# A nanobody against a FeoA-like protein, swap by swap

The starting design is a nanobody (VHH) of 118 residues, modelled against a bacterial ferrous iron transporter FeoA-like domain-containing protein. All structures and binding effects described here are computed predictions, not laboratory measurements.

Target sequence: MTASTLATSPLNTTARITDLKGDKVIVSRLREIGFVRGEEVQVRGRAPFGEPILVEIRGAVVALRKTEALCVQL

Starting design: QVQLVETGGGLVQPGGSLKLSCAASGSTSGIYIMGWYRQAPGKQRELVATMVSDTFTLSEDSVKGRFTISRDNAKNTVYLQMNSLKPEDTAVYYCNAQPRYNPRLNYWGQGTQVTVSS

Predicted starting complex, target first:
């Protein structure tokens, strides 16, 4: 089962970014930190209310808000 | 700019304990996530434990129950209490920090060696 965005990706499941869609400011920020097409990502955890979402990318864990994770297409 | 300094590494026997410290200095207001990674010889750097603010923690399965991450926000310092150490925990341990509003800013310390050996 493949999630459509990082917001719904199963924990500890490696996925590859296919696109970034959504708010232009958020998308620009995500690209700056390495969220680009073809990059591998993995959700490592979610806080109790669904955010922040902890995502491993390029060997480091970053914290995303749900609105940011929704922009990352898988 | 943020500077991270790790201390507390050393040589310890299997079953022993160590407490690592990572102090952040410089422009530390806004540091949001702090965590510990490790790299054993010939292996990729891996996450050990991370902490968002002082409320949410995540630890790798291999260290759950043995390692505890904690944080002193007044000192901008994160700790890793390591108990029941095993030879496979031998690695250089690195501290990492990121601000909330500029997650592209990713600060690393120079690392501290932990060796678990008879």
């Amino acid at each position: 089962m493949t999630a459509s965005t990082l917001a719904t990706s199963p924990l500890n499941t490696t996925a590859r970014i296919t696109d970034l869609k959504g708010d232009k400011v958020i998308v620009s920020r995500l690209r700056e930190i390495g969220f680009v097409r073809g990059e591998e990502v993995q959700v490592r955890g979610r806080a109790p209310f669904g955010e922040p979402i902890l995502v491993e990318i390029r060997g480091a864990v970053v914290a995303l808000r749900k609105t940011e994770a929704l922009c990352v297409q898988l | 700019q943020v500077q991270l300094v790790e201390t507390g590494g050393g040589l310890v026997q299997p079953g022993g304990s160590l407490k690592l410290s990572c102090a952040a200095s410089g422009s530390t207001s806004g540091i949001y996530i702090m965590g510990w990674y490790r790299q054993a010889p010939g292996k990729q750097r891996e996450l050990v434990a991370t902490m968002v603010s002082d409320t949410f923690t995540l630890s790798e399965d291999s260290v759950k129950g043995r390692f505890t991450i904690s944080r002193d926000n007044a000192k901008n310092t994160v700790y890793l209490q390591m108990n029941s150490l095993k030879p496979e925990d031998t690695a250089v341990y690195y501290c990492n920090a990121q601000p909330r509003y500029n997650p592209r800013l990713n600060y690393w310390g120079q690392g501290t060696q932990v060796t678990v050996s008879s």

Numbering runs sequentially along each chain and follows no antibody scheme.

The nanobody lies across the target's strands, using both its framework and its binding loops, the CDRs. Binder Tyr37 and Gln98 hydrogen-bond to the backbone of target Val61, while binder Tyr37, Leu47 and Tyr32 rest against target Ala60, Val61 and Ala63, respectively. In CDR2, Val52, Phe56 and Leu58 gather around target Leu54. CDR3 reaches a helix, where its Pro103 meets target Ile33 and its Arg104 forms a salt bridge with target Glu32.

Each trial modifies the current lead, the best design so far.

## Trial 1: Ile33Phe

With Ile33Phe in CDR1, predicted affinity is much lower. The binder's isoleucine only grazes target Leu54, Val61 and Ala63, and the phenylalanine variant cannot be placed reliably on the target. A rigid aromatic ring may be too bulky for this space.

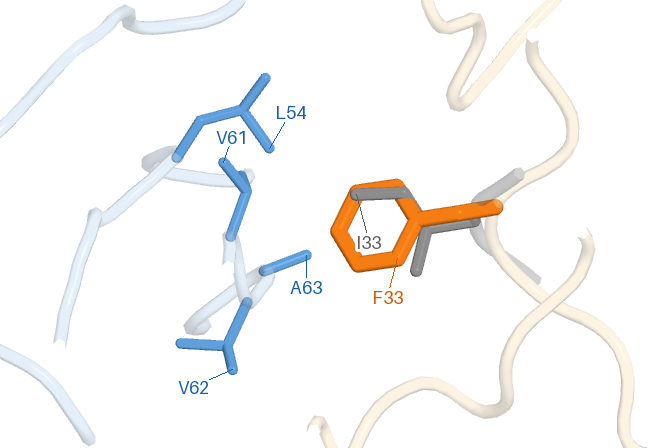
Ile33Phe, with the old side chain in gray, the new one in orange, and target Leu54, Val61, Val62 and Ala63 in blue. Only one of the repeated predictions is pictured each time, with dashes for its possible hydrogen bonds; the text follows the consensus of the predictions, so the two can differ.

## Trial 2: Leu58Tyr

Leu58Tyr in CDR2 is predicted to be deleterious. Leucine lies against target Arg44 and Leu54, whereas tyrosine leaves the binding arrangement uncertain. Its larger ring plausibly fits poorly against these strands.

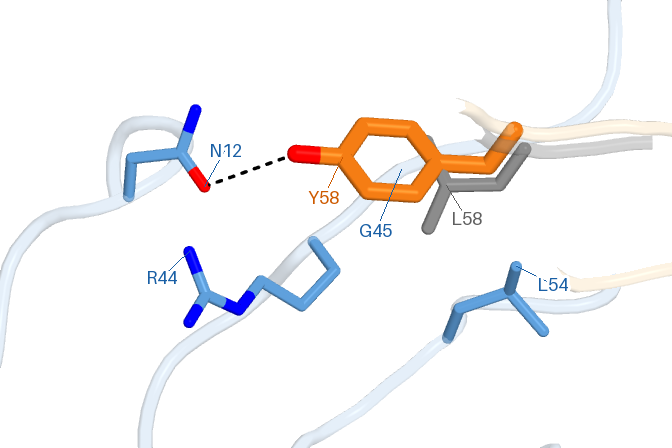
Leu58Tyr beside target Asn12, Arg44, Gly45 and Leu54.

## Trial 3: Arg100Gly and Tyr101Arg

Together, the CDR3 swaps Arg100Gly and Tyr101Arg are predicted to be neutral. Glycine removes a positive charge near target Arg65, but the new arginine puts one back, pressing against a residue that tyrosine only brushed. It also forms a salt bridge with target Glu68, while binder Gln98 loses its hydrogen bond to target Val61. Gains and losses may cancel, and neither swap is kept.

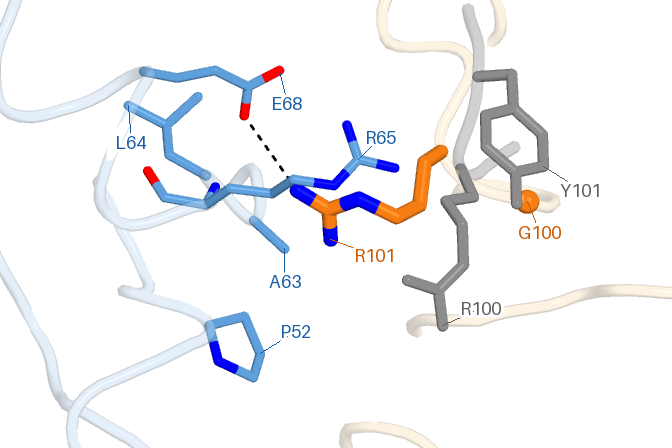
Arg100Gly and Tyr101Arg near target Pro52, Arg65 and Glu68.

## Trial 4: Leu58Asp

Leu58Asp gives a far poorer predicted binder. Where leucine contacts target Arg44 and Leu54, aspartate yields no dependable model of the complex. An acid might seem a natural partner for that arginine, but the result suggests that this spot needs nonpolar contact.

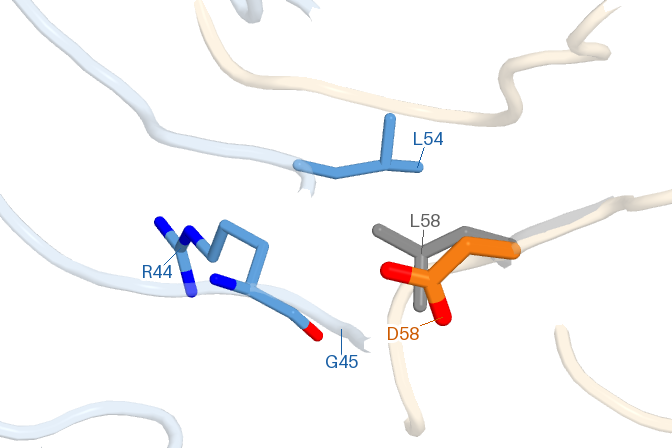
Leu58Asp, laid onto the earlier design's pose, beside target Arg44, Gly45 and Leu54.

## Trial 5: Val52Ile and Arg104Lys

Predicted affinity is about the same with Val52Ile in CDR2 and Arg104Lys in CDR3. Isoleucine touches target Pro52 and Leu54 just as valine does, while lysine gives up the salt bridge to target Glu32. That bridge may contribute little, although the other swap could mask its loss. The current lead stays.

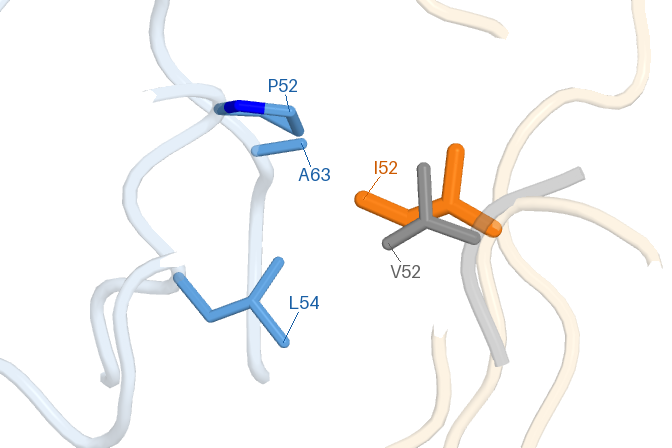
Val52Ile with target Pro52, Leu54 and Ala63.

## Trial 6: Phe56Trp and Gln98Phe

Combining Phe56Trp in CDR2 with Gln98Phe in CDR3 is computed to be unfavorable. In the current lead, Phe56 covers target Arg46, Ala47 and Leu54, and binder Gln98 bonds to the backbone of target Val61. The variant has no trustworthy placement. Tryptophan may crowd its site, and a phenylalanine side chain cannot replace glutamine's hydrogen bond, so either could be responsible.

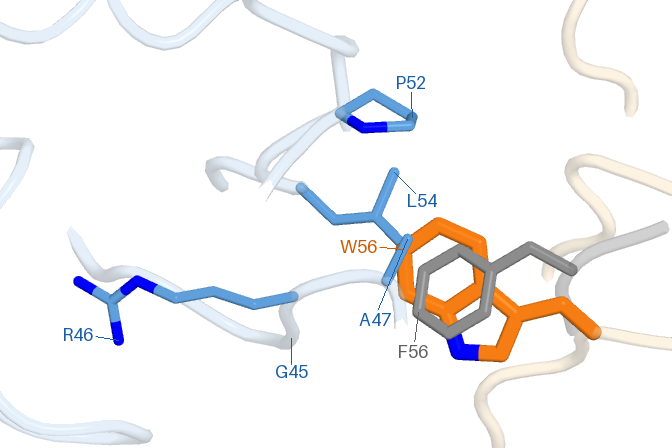
Phe56Trp among target Gly45, Arg46, Ala47, Pro52 and Leu54.

## Trial 7: Asn106Trp

Asn106Trp in CDR3 is predicted to be neutral. Asparagine scarcely reaches target Ala60, while tryptophan spreads over target Ile33, Ala60 and Val62. The contacts do not explain why this added surface brings no benefit. The starting design remains the current lead.

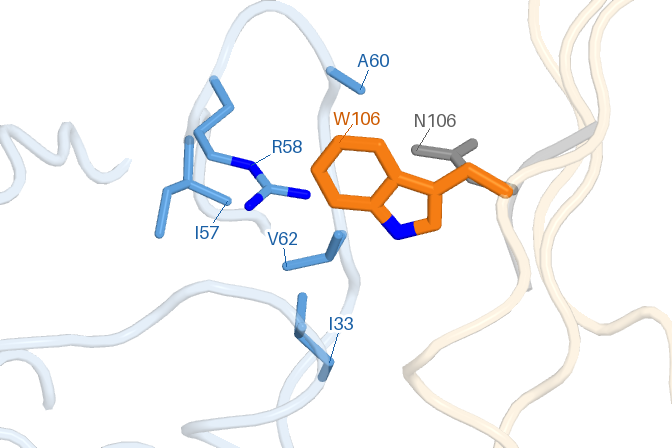
Asn106Trp near target Ile33, Ala60 and Val62.

## Trial 8: Ile33Leu and Pro103Arg

With Ile33Leu in CDR1 and Pro103Arg in CDR3, predicted affinity is higher. Leucine, the same size as isoleucine but branched farther from the backbone, turns a glancing touch into close contact with target Val61 and Val62.

Arginine keeps proline's contact with target Ile33 and adds a hydrogen bond to the backbone of target Ala63 and a salt bridge with target Glu68. Its hydrocarbon stem and charged tip seem suited to a site with both nonpolar and acidic parts. The credit cannot be divided between the swaps, and both are carried forward.

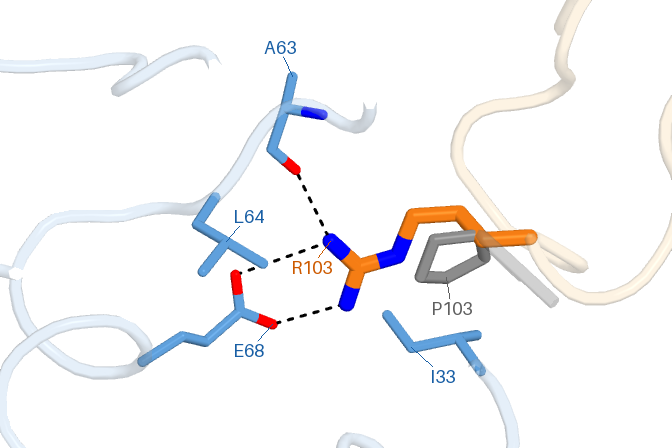
Pro103Arg with target Ile33, Ala63, Leu64 and Glu68.

## Trial 9: Asn106Lys

Asn106Lys leaves predicted affinity essentially unchanged. Lysine makes fuller contact with target Ala60 than asparagine does, and binder Arg104 now leans on target Ile33. Since tryptophan is also neutral here, binder position 106 appears tolerant. Asparagine stays.

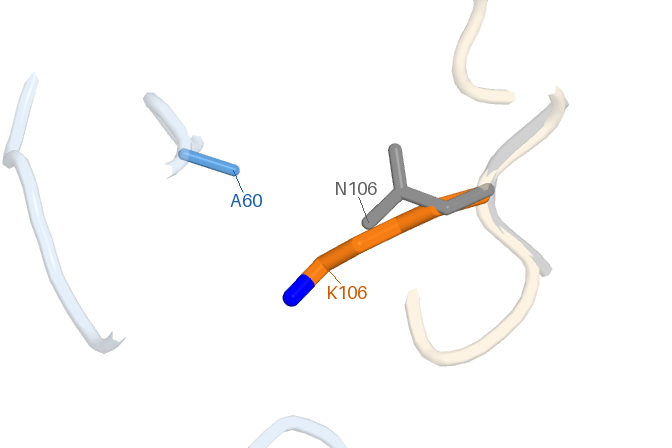
Asn106Lys next to target Ala60.

## Trial 10: Leu58Val

Leu58Val is predicted to be beneficial. Valine retains leucine's contacts with target Arg44 and Leu54, and the additions come elsewhere: binder Leu47, Thr50 and Arg103 now meet target Arg44, Val61 and Val62, respectively. A shorter nonpolar side chain may let its neighbors settle closer, which also fits the setbacks with bulky tyrosine and charged aspartate. Val58 joins the current lead.

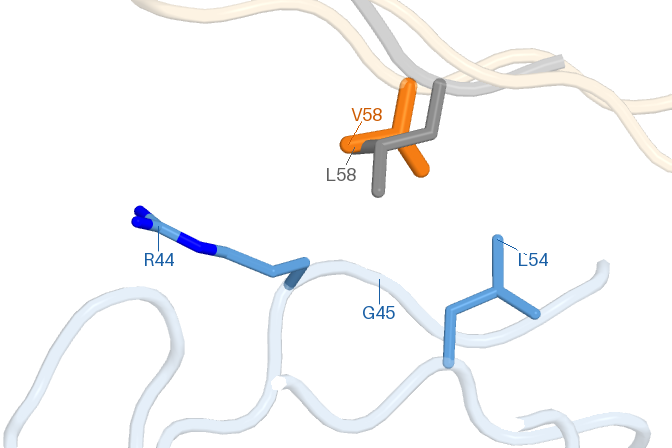
Leu58Val beside target Arg44, Gly45 and Leu54.

## Trial 11: Asp54Ser

The CDR2 swap Asp54Ser is computed to be neutral. Neither side chain makes lasting contact with the target. Binder Arg100 comes near the similarly charged target Arg65, with no evident net cost. The swap is not adopted.

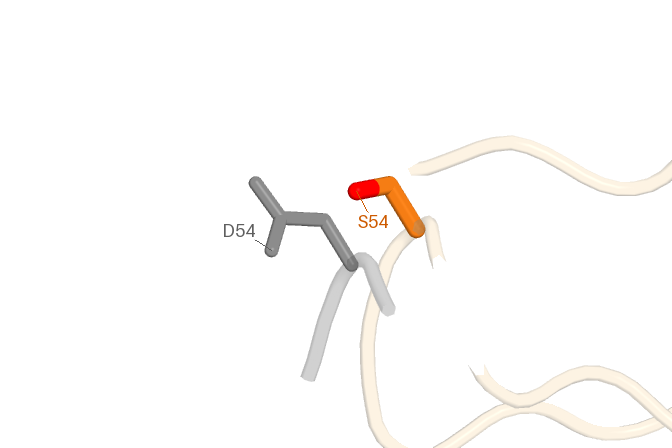
Asp54Ser, with no target residue close enough to be drawn.

## Trial 12: Val52Ala and Arg103Glu

Val52Ala with Arg103Glu makes a poorer predicted binder. Alanine loses valine's contact with target Leu54. Glutamate only skims target Ile33 and Val62, and forfeits the bonds to target Ala63 and Glu68. Binder Thr50 also leaves target Val61, and new contacts from binder Tyr32 and Tyr101 around target Pro52 do not compensate. Placing an acid near target Glu68 is a likely cost, though the alanine may contribute too.

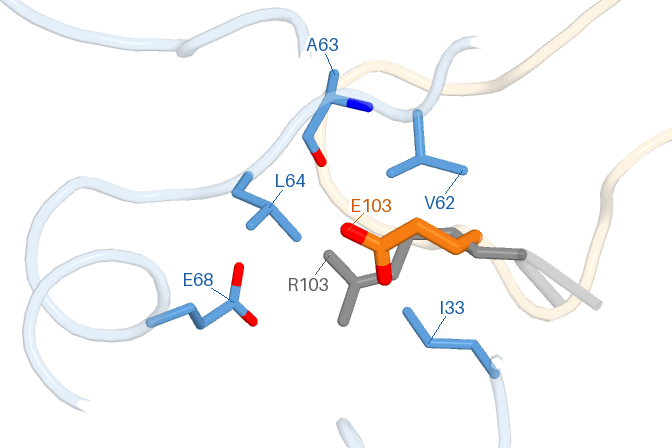
Arg103Glu among target Ile33, Val62, Ala63 and Glu68.

## Trial 13: Val52Thr and Thr57Ser

The CDR2 pair Val52Thr and Thr57Ser is computed to be favorable. Threonine resembles valine in shape but carries a hydroxyl, and it only brushes target Pro52 and Leu54, where valine rests on the latter. Binder position 57 has no persistent target contact before or after. Meanwhile, binder Gln98 gains contact with target Val62 as binder Arg103 loses it. These shifts offer no clear explanation for the gain. Both swaps enter the current lead.

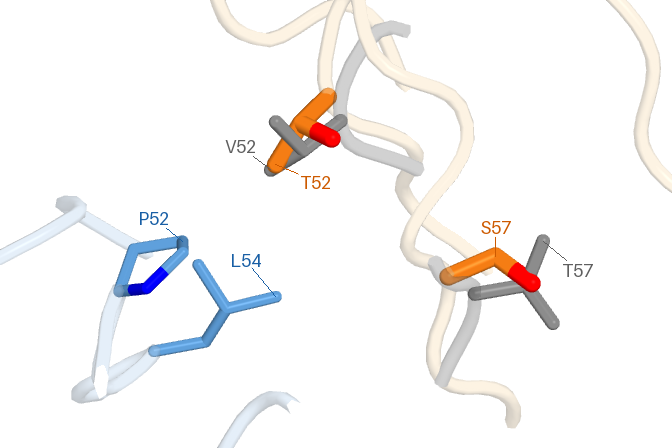
Val52Thr and Thr57Ser, with target Pro52 and Leu54.

## Trial 14: Val58Leu and Arg103Pro

Predicted affinity is lower when Val58Leu and Arg103Pro restore two starting residues. Proline still touches target Ile33 but lacks arginine's bonds to target Ala63 and Glu68. Leucine still meets target Arg44 and Leu54, yet binder Leu47 parts from target Arg44 and binder Thr50 from target Val61. Both reversals plausibly contribute.

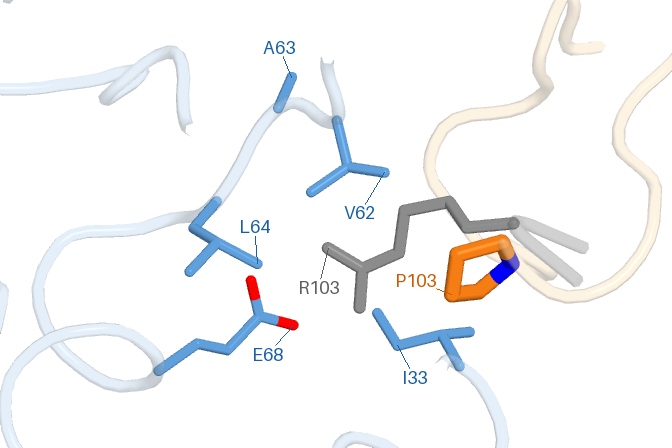
Arg103Pro near target Ile33, Val62, Ala63 and Glu68.

## Trial 15: Leu33Ala and Arg103Leu

Leu33Ala together with Arg103Leu is predicted to be strongly deleterious. Binder Leu33 spans target Val61, Val62 and Ala63, and alanine holds none of them. Leucine at binder position 103 preserves the nonpolar contact with target Ile33 but cannot supply the hydrogen bond or salt bridge. Binder Leu47 also loses target Arg44. Weakening the grip of two loops at once may explain the size of the drop.

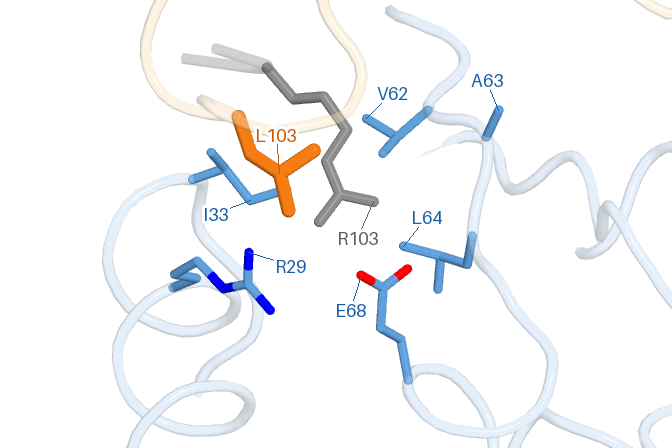
Arg103Leu with target Arg29, Ile33, Ala63 and Glu68.

## Trial 16: Val58Leu and Asn102Asp

Pairing Val58Leu with Asn102Asp in CDR3 is computed to be unfavorable. Binder position 102 has no stable target contact in either form. Leucine keeps valine's partners, but binder Leu47 and Thr50 again lose target Arg44 and Val61, respectively. This mirrors trial 10 and points toward the leucine, although an effect of the added negative charge cannot be excluded.

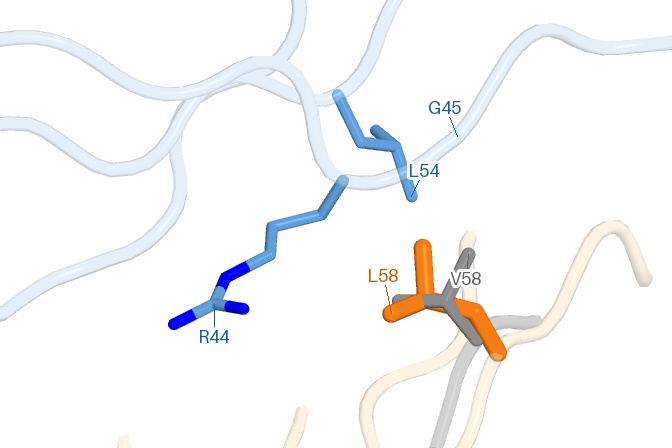
Val58Leu beside target Arg44, Gly45 and Leu54.

## Trial 17: Leu33Tyr and Thr50Asn

Leu33Tyr in CDR1 and Thr50Asn in CDR2 produce a much poorer predicted binder. Both outgoing residues lie against target Val61, with leucine also covering target Val62 and Ala63, and the variant finds no convincing fit. The result echoes Ile33Phe and suggests that aromatic rings crowd this site, though asparagine may share the blame.

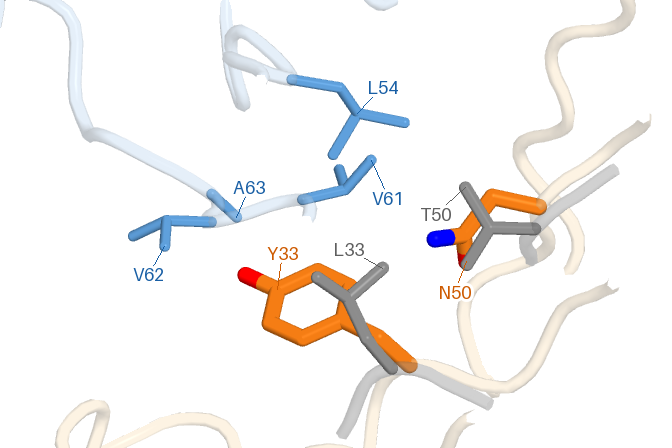
Leu33Tyr and Thr50Asn with target Leu54, Val61, Val62 and Ala63.

## The final design

The best design overall comes from trial 13 and carries Ile33Leu, Val52Thr, Thr57Ser, Leu58Val and Pro103Arg. It is a far better predicted binder than the starting design, and its interface is modelled with moderate confidence.

Final design: QVQLVETGGGLVQPGGSLKLSCAASGSTSGIYLMGWYRQAPGKQRELVATMTSDTFSVSEDSVKGRFTISRDNAKNTVYLQMNSLKPEDTAVYYCNAQPRYNRRLNYWGQGTQVTVSS

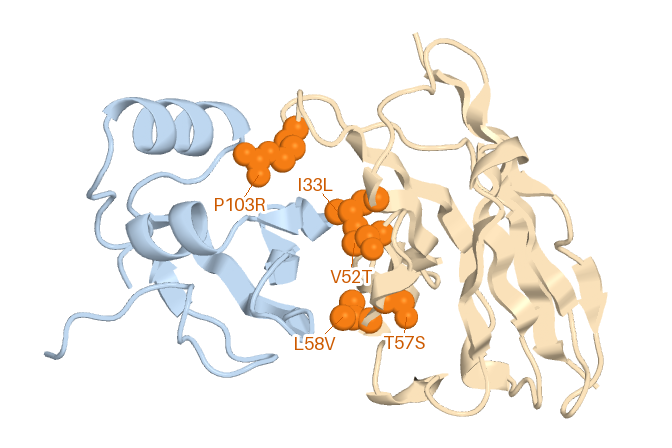
The whole final complex, with the target in pale blue, the binder in pale orange and side chains that differ from the start as orange spheres.

## What this target wants from a binder

The predictions favor a close fit along the target strand from Ala60 to Ala63. Binder Tyr37 and Gln98 supply hydrogen bonds to its backbone, while binder Tyr32, Leu33, Leu47 and Thr50 cover its surface. Around target Leu54, the favored design keeps an aromatic Phe56 and a compact, nonpolar Val58, the only improvement traced to a single swap.

At binder position 103, the predictions favor arginine, which reaches target Ile33, the Ala63 backbone and Glu68 together, despite the nearby positive charge of target Arg65. Its benefit, like those of binder Leu33, Thr52 and Ser57, is inferred from paired swaps. The changes tried at binder positions 54 and 106 make little predicted difference.

The predictions argue against aromatic rings at binder position 33 and against larger or acidic side chains at 58. With less certainty, they also disfavor trimming position 33 to alanine, changing Phe56 and Gln98 together to bulkier aromatics, and giving up the polar bonds of Arg103.